The starting design is a nanobody directed against the transcription and mRNA export factor ENY2 from Pyroglyphidae, possibly a single domain of it.

Target: MNITNIEDEESKFRRDAHRYLIESGERDRLVQILNDKLKTCEWHHNVSICCRELLSEIGVDNINFDSLVEHITPKAKDMVPNDVKSEMVNIIQTTLEKKFNVR

Starting nanobody: QVQLVESGGGLVQAGASLRLSCAASGSSSELDSGVFGWYRQAPGKQRELVAAIFAVNDGTNYADSVKGRFTISRDRAKNMVYLQMNSLKPEDTAVYYCNFMIFEGVSLVHSWGQGTQVTVSS

In silico complex, binder last:
Amino acid sequence: MNITNIEDEESKFRRDAHRYLIESGERDRLVQILNDKLKTCEWHHNVSICCRELLSEIGVDNINFDSLVEHITPKAKDMVPNDVKSEMVNIIQTTLEKKFNVR
Amino acid sequence: QVQLVESGGGLVQAGASLRLSCAASGSSSELDSGVFGWYRQAPGKQRELVAAIFAVNDGTNYADSVKGRFTISRDRAKNMVYLQMNSLKPEDTAVYYCNFMIFEGVSLVHSWGQGTQVTVSS
Repeated sequence: MNITNIEDEESKFRRDAHRYLIESGERDRLVQILNDKLKTCEWHHNVSICCRELLSEIGVDNINFDSLVEHITPKAKDMVPNDVKSEMVNIIQTTLEKKFNVR
Repeated sequence: QVQLVESGGGLVQAGASLRLSCAASGSSSELDSGVFGWYRQAPGKQRELVAAIFAVNDGTNYADSVKGRFTISRDRAKNMVYLQMNSLKPEDTAVYYCNFMIFEGVSLVHSWGQGTQVTVSS
């Protein structure tokens, strides 16, 4: 018997929820909702400015695709307006509550 | 899905000019939300960014080696992106690739053309 392989319930729930979101098509729906919300605010404009500033700071000669992704992705995530983040959290919670009865 | 097709490459002598074209296919909302770029890859070297144009504000960035000689521009009505290359040098010899970057959600994705060869003889 290998006691160290006992999985806790929270880790199992995260995997089950992730699998559900993908297999049901809910992940794609949630991404589309996010895309629509980001189009109705200044997010794309502000991220574009941030990306151009990043290119200027690093220098075009010093950048490749992987480096650009590494630098811009966390900044792009941080620039999502708080009301959009809150709305997405609520939508995700509601979706998971319907399937898994979670709060 | 954005698709990109490059044209305009060829063999020229040093000091000559070429204009590369990139035809982009996609929705206006996609093409106006992203960043077009020209990359190049010389034999035995890594692919490098040469020039970028940001669709939201037409802002541009250039590699130092091409500043003052190359100009990236866009025709929004035709969904064309251009690279005007003046005062070409043998060092500019490479396959040139059109690129488009866009966010899907908060994830950055690329679309690439198949490339067009530029050869500059001394």

Numbering is sequential along each chain, with no antibody scheme. All structures and binding effects here are computed rather than measured, and may be mistaken.

The nanobody sits on a mostly helical surface. Its CDR2 lies against the target's Ser48 to Ser56, while its framework meets the loop at Val60 and Asp61. From CDR3, Phe103 nestles among the target's Trp43, Val47, Ile72 and Ala76. Each trial mutates the best nanobody so far, the incumbent, and is compared with it.

## Trial 1: M101V and L108P

What happens when CDR3's Met101 and Leu108, which touch the target's Leu68 and Val69 respectively, become valine and proline? Predicted binding is essentially unchanged, so the incumbent stays. Val101 meets the target's Phe65 and Val69, and Pro108 keeps Val69. Nearby contacts also shift, suggesting that one hydrophobic arrangement replaces a comparable one.

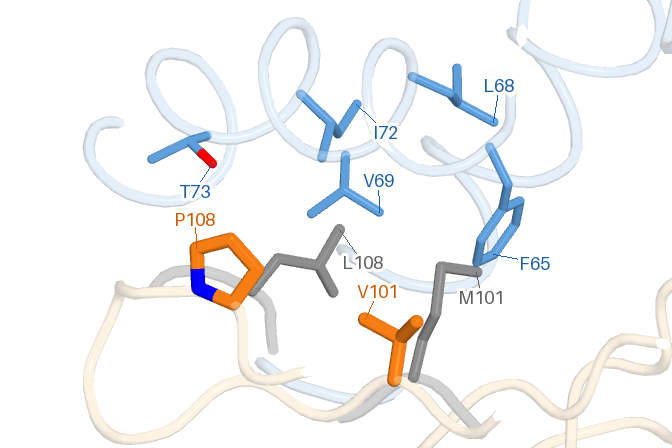
M101V and L108P near target Phe65, Leu68 and Val69, with old side chains gray, new ones orange and target residues blue. Throughout, dashed lines are the polar contacts of just the one model drawn; the description keeps to bonds found in a majority of the models.

## Trial 2: V56T

Does a hydroxyl matter at CDR2's Val56, which grazes the target's Ser48? The mutation is predicted to be neutral and is not kept. Thr56 hydrogen-bonds to Ser48, but this may only repay the cost of displacing water from both groups.

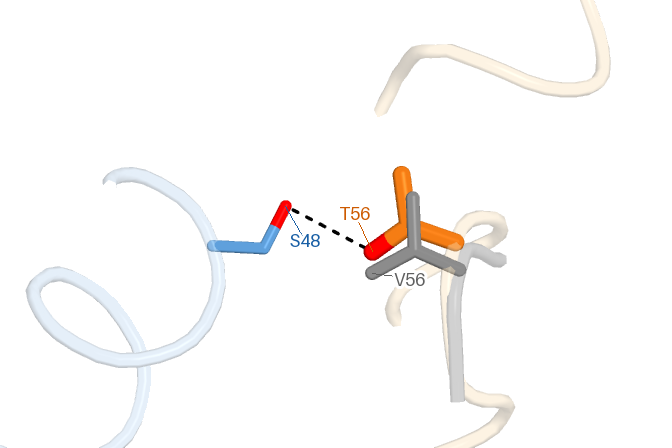
V56T beside target Ser48.

## Trial 3: G59N and L108Q

How do amides fare in place of CDR2's Gly59, at the fringe of the target's Arg52, and Leu108, against the target's Val69? The pair ranks far worse and has no reliable pose. Polar glutamine may suit the hydrophobic patch poorly, though either mutation could be responsible.

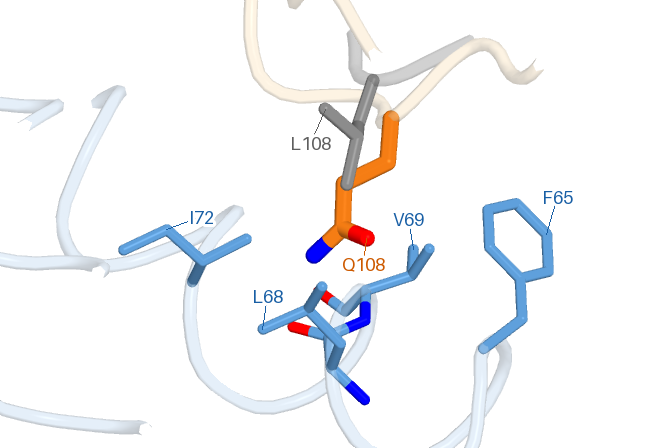
L108Q laid onto the earlier design's pose, near target Phe65, Leu68, Val69 and Ile72.

## Trial 4: F54L and N57D

In CDR2, Phe54 covers the target's Ser48, Cys51, Arg52 and Leu55, while Asn57 skims its Ile49. What do leucine and aspartate do here? They are predicted to impair binding, and the nanobody's placement becomes uncertain. Leucine may cover too little of the helix, but the added charge could also matter.

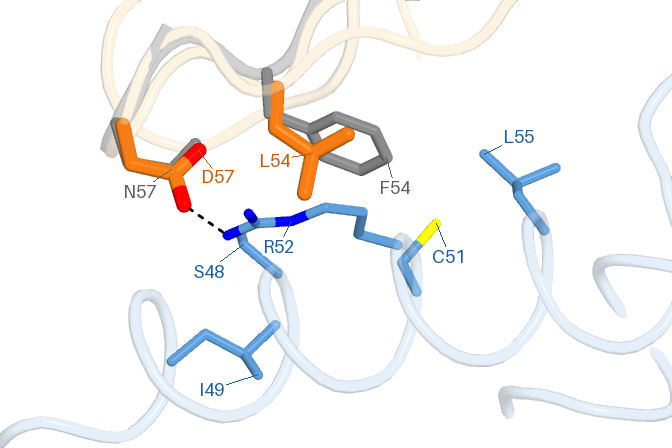
F54L and N57D by target Ser48, Ile49, Cys51, Arg52 and Leu55.

## Trial 5: T60R

CDR2's Thr60 only brushes the target's Arg52, so what does a positive charge do there? The variant ranks about level, leaving the incumbent in place. Arg60 also makes little contact, probably staying too far away for repulsion to count.

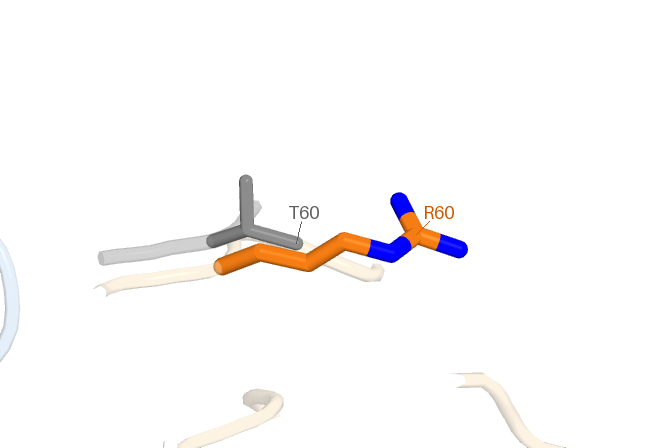
T60R, with no target residue close enough to be drawn.

## Trial 6: T60D

And a negative charge at the same lightly engaged Thr60? Predicted binding is again about unchanged, and threonine stays. Asp60 remains marginal to the target's Arg52, with no salt bridge. Indifference to either charge suggests a side chain facing mostly solvent.

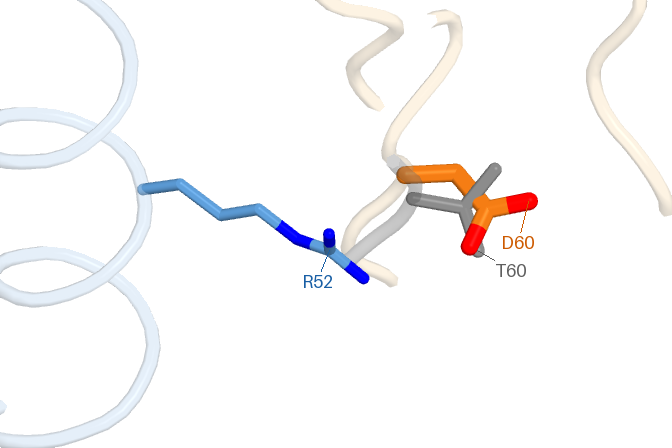
T60D near target Arg52.

## Trial 7: N61F and G105F

CDR2's Asn61 touches the target's Leu55 and hydrogen-bonds to its Ser56, while the backbone of CDR3's Gly105 bonds to the target's Asn35. What if both become phenylalanine? The variant comes out behind in the prediction, without a dependable pose. Phe61 cannot form a side-chain hydrogen bond, and Phe105 may crowd the loop; their effects cannot be separated.

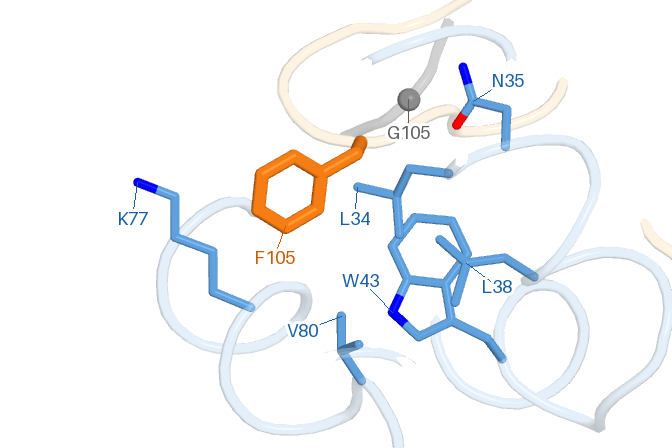
G105F among target Leu34, Asn35, Leu38, Trp43, Lys77 and Val80.

## Trial 8: S33T and F54G

CDR1's Ser33 is just within reach of the target's His44, and Phe54 spans the target's helix from Ser48 to Leu55. How do threonine and glycine compare? Predicted binding is reduced, and no pose is trustworthy. Removing the ring is the more drastic change and the likelier cause, though this pair cannot establish that.

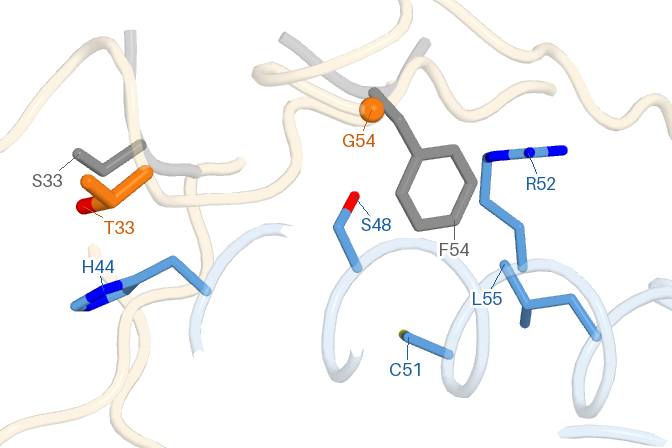
F54G and S33T by target His44, Ser48, Cys51, Arg52 and Leu55.

## Trial 9: G59Q and H110Y

What comes of enlarging both Gly59, which hardly reaches the target's Arg52, and CDR3's His110, which rests on the target's Phe65? The pair is predicted to improve binding and becomes the incumbent. Gln59 lies along Arg52, and Tyr110 keeps Phe65. The binder's Val56 and Asp64 also settle against the target's Ser48 and Asp61, respectively. Broader packing is a plausible reason, but neither mutation can be credited alone.

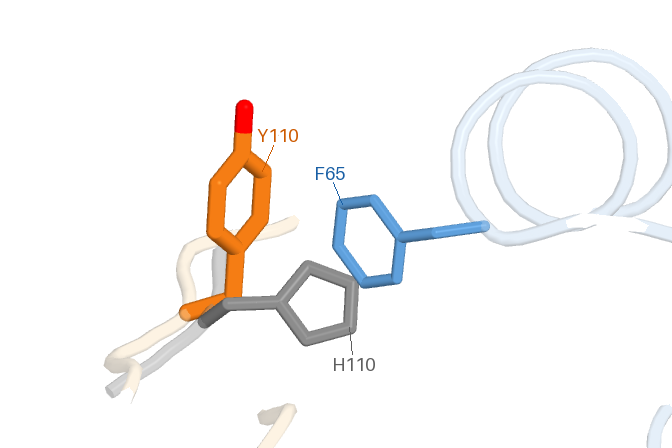
H110Y beside target Phe65.

## Trial 10: M101L and Y110F

In the incumbent, Met101 touches the target's Phe65 and Leu68, and Tyr110 shares Phe65. What about the similar residues leucine and phenylalanine? They are predicted to be strongly deleterious. Leu101 keeps only Phe65, while Phe110 adds the target's Val69. The binder's Phe103 loses the target's Ile72, and Thr60 loses a backbone hydrogen bond to the target's Arg52. Small changes in shape may therefore shift the whole fit.

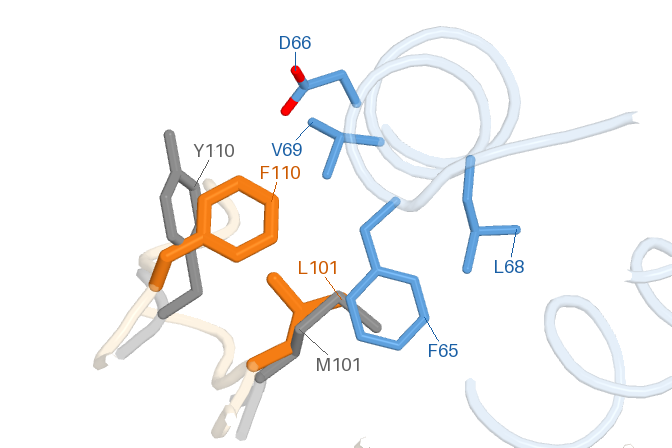
Y110F and M101L by target Phe65, Asp66, Leu68 and Val69.

## Trial 11: F54L and Y110H

What if Phe54, over the target's Ser48 to Leu55, becomes leucine while Tyr110, on the target's Phe65, reverts to histidine? This ranks far worse, and the pose is unresolved. The starting design accommodates His110, so suspicion falls on Leu54, although the reversion may contribute.

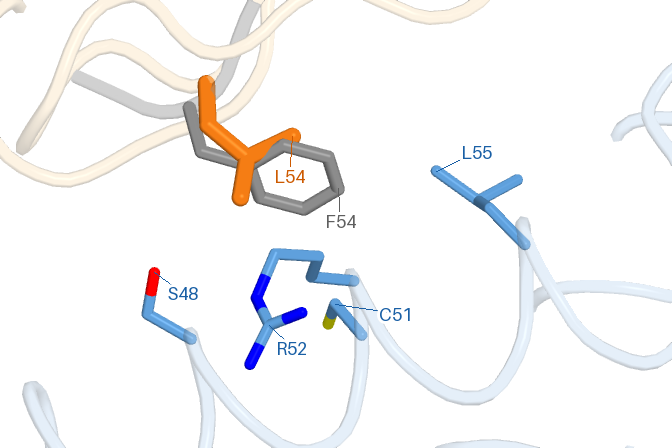
F54L against target Ser48, Cys51, Arg52 and Leu55.

## Trial 12: F54N and G105S

How do small polar residues serve in place of Phe54, on that same helix, and Gly105, bonded to the target's Asn35? Predicted binding is sharply reduced, with no credible placement. Asparagine lacks the ring's broad nonpolar face, and serine may restrict the loop's backbone; either could hurt.

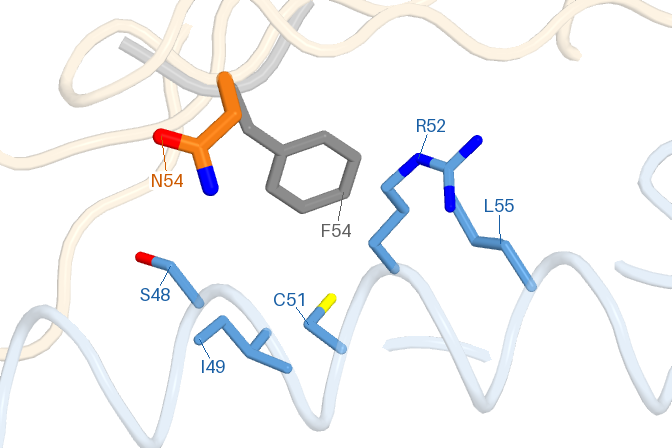
F54N laid onto the earlier design's pose, near target Ser48, Ile49, Cys51, Arg52 and Leu55.

## Trial 13: F54G

What does glycine alone do at Phe54, which covers the target's Ser48, Cys51, Arg52 and Leu55? It is predicted to impair binding. Gly54 holds no lasting contact, and Thr60 loses its bond to the target's Arg52, although the binder's Glu104 gains the target's Val31. This isolates Phe54's contribution and suggests that its ring steadies CDR2.

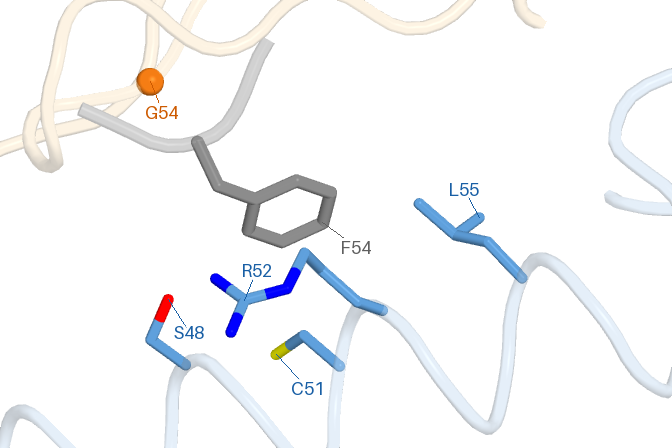
F54G facing target Ser48, Cys51, Arg52 and Leu55.

## Trial 14: S33L

Ser33 now lightly touches the target's Ser48. What does leucine do in its place? It comes out ahead in the prediction and joins the incumbent. Leu33 reaches the target's Lys39 and His44, and the binder's Val56 gains the target's His45. Leucine probably covers the lysine's hydrocarbon stem and the histidine ring, extending the interface.

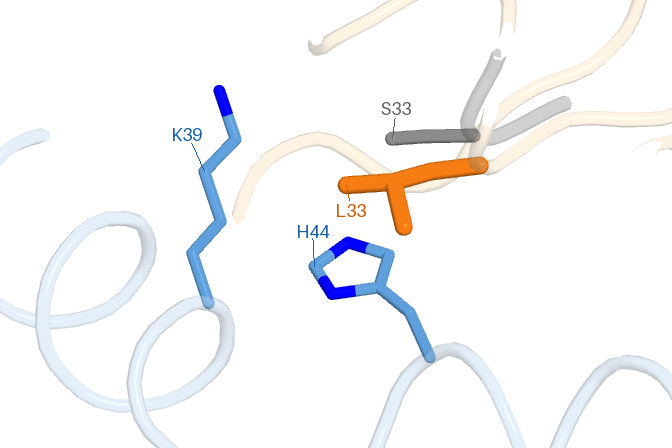
S33L beside target Lys39 and His44.

## Trial 15: L33Y and G105D

Leu33 lies against the target's Lys39 and His44, and Gly105 bonds to its Asn35. How do tyrosine and aspartate fare? The variant ranks far worse. Tyr33 keeps His44 and makes a backbone hydrogen bond with the target's Ser48, but loses Lys39. Asp105 trades the Asn35 bond for contact with the target's Val31. A charge beside nonpolar surface may be costly, though neither mutation is tested alone.

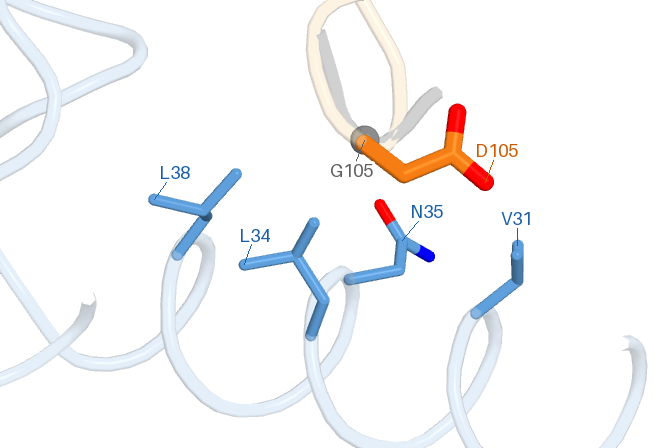
G105D near target Val31, Leu34, Asn35 and Leu38.

## Trial 16: I102V

Does trimming CDR3's Ile102, which scarcely meets the target's His44, make a difference? The mutation is predicted to be beneficial and is carried forward. Val102 has no persistent target contact, while the binder's Asn99 replaces Met101 against the target's Phe65. The loop may settle differently, but the contacts do not clearly explain the gain.

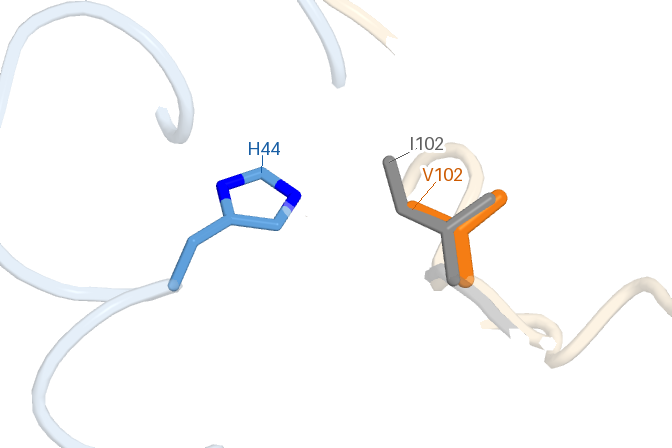
I102V near target His44.

## Trial 17: T60G

Thr60 bonds to the target's Arg52 through the backbone, so what happens without its side chain? Predicted binding is reduced. Gly60 loses that bond, even though the binder's Gln59 gains one to Arg52. Since arginine and aspartate are tolerated here in the starting design, glycine's flexibility is a likelier problem than any need for threonine.

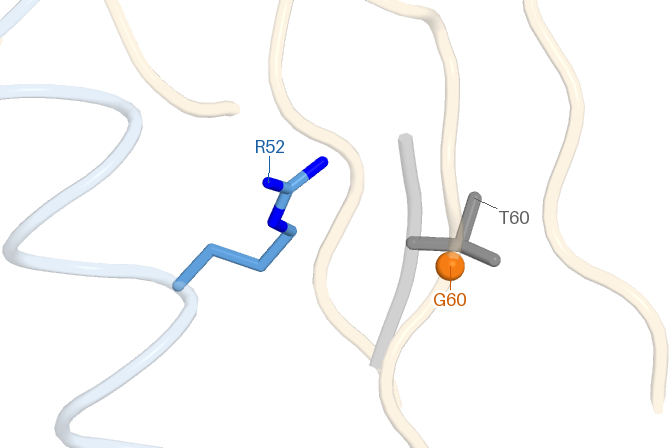
T60G near target Arg52.

## Trial 18: N99I

CDR3's Asn99 touches the target's Phe65. What does hydrophobic isoleucine do there? It is predicted to impair binding severely. Ile99 keeps Phe65, and the binder's Gln59 and Asn61 gain hydrogen bonds to the target's Arg52. However, the binder's Trp112, Phe103 and Val56 lose the target's Phe65, Thr73 and His45, respectively. The branched side chain may displace its neighbors, though the contacts only partly explain so large a drop.

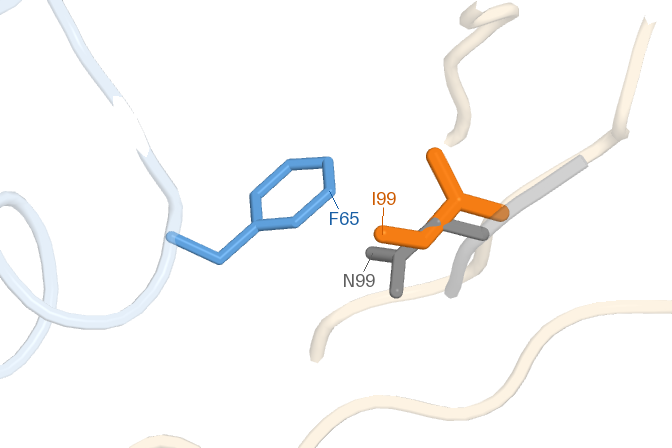
N99I beside target Phe65.

## The resulting design

The best design overall comes from trial 16 and carries S33L, G59Q, I102V and H110Y. It ranks far better than the start, and its interface is predicted with confidence.

Final nanobody: QVQLVESGGGLVQAGASLRLSCAASGSSSELDLGVFGWYRQAPGKQRELVAAIFAVNDQTNYADSVKGRFTISRDRAKNMVYLQMNSLKPEDTAVYYCNFMVFEGVSLVYSWGQGTQVTVSS

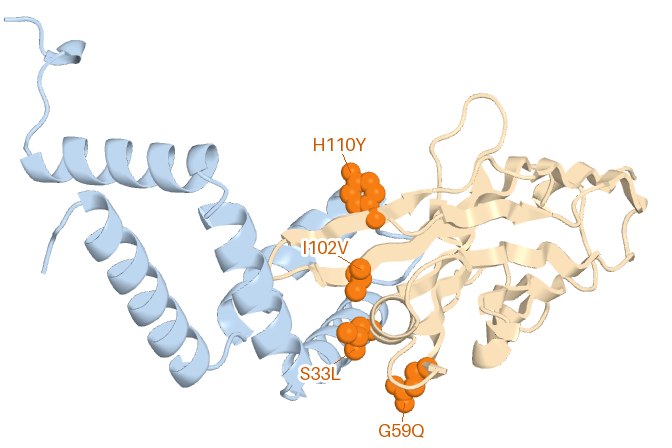
The whole final complex, with the target pale blue, the binder pale orange and side chains that differ from the start as orange spheres.

## What this target wants

The predictions favor broad packing along the target's helices. The binder's aromatic Phe54 covers Ser48 to Leu55, and every variant replacing it ranks worse. Phe103 fills the target's hydrophobic patch around Trp43 and Ile72, although it is never mutated. The binder's Tyr39, Asn99, Tyr110 and Trp112 gather around the target's Phe65, with nonpolar Met101 and Leu108 alongside.

At the binder's edges, the predictions favor leucine at 33, the smaller valine at 102, and glutamine at 59 in combination with Tyr110. Polar links run from the binder's Thr60, Asn61, Asp64 and Gly105 to the target's Arg52, Ser56, Asp61 and Asn35, respectively.

They argue against glycine at binder positions 54 and 60, isoleucine at 99, and Leu101 paired with Phe110. Gly105 is safest left alone, though its replacements are only tried alongside other mutations. An extra hydrogen bond or hydrophobic group is not enough for a predicted gain; the favored changes also preserve the surrounding fit.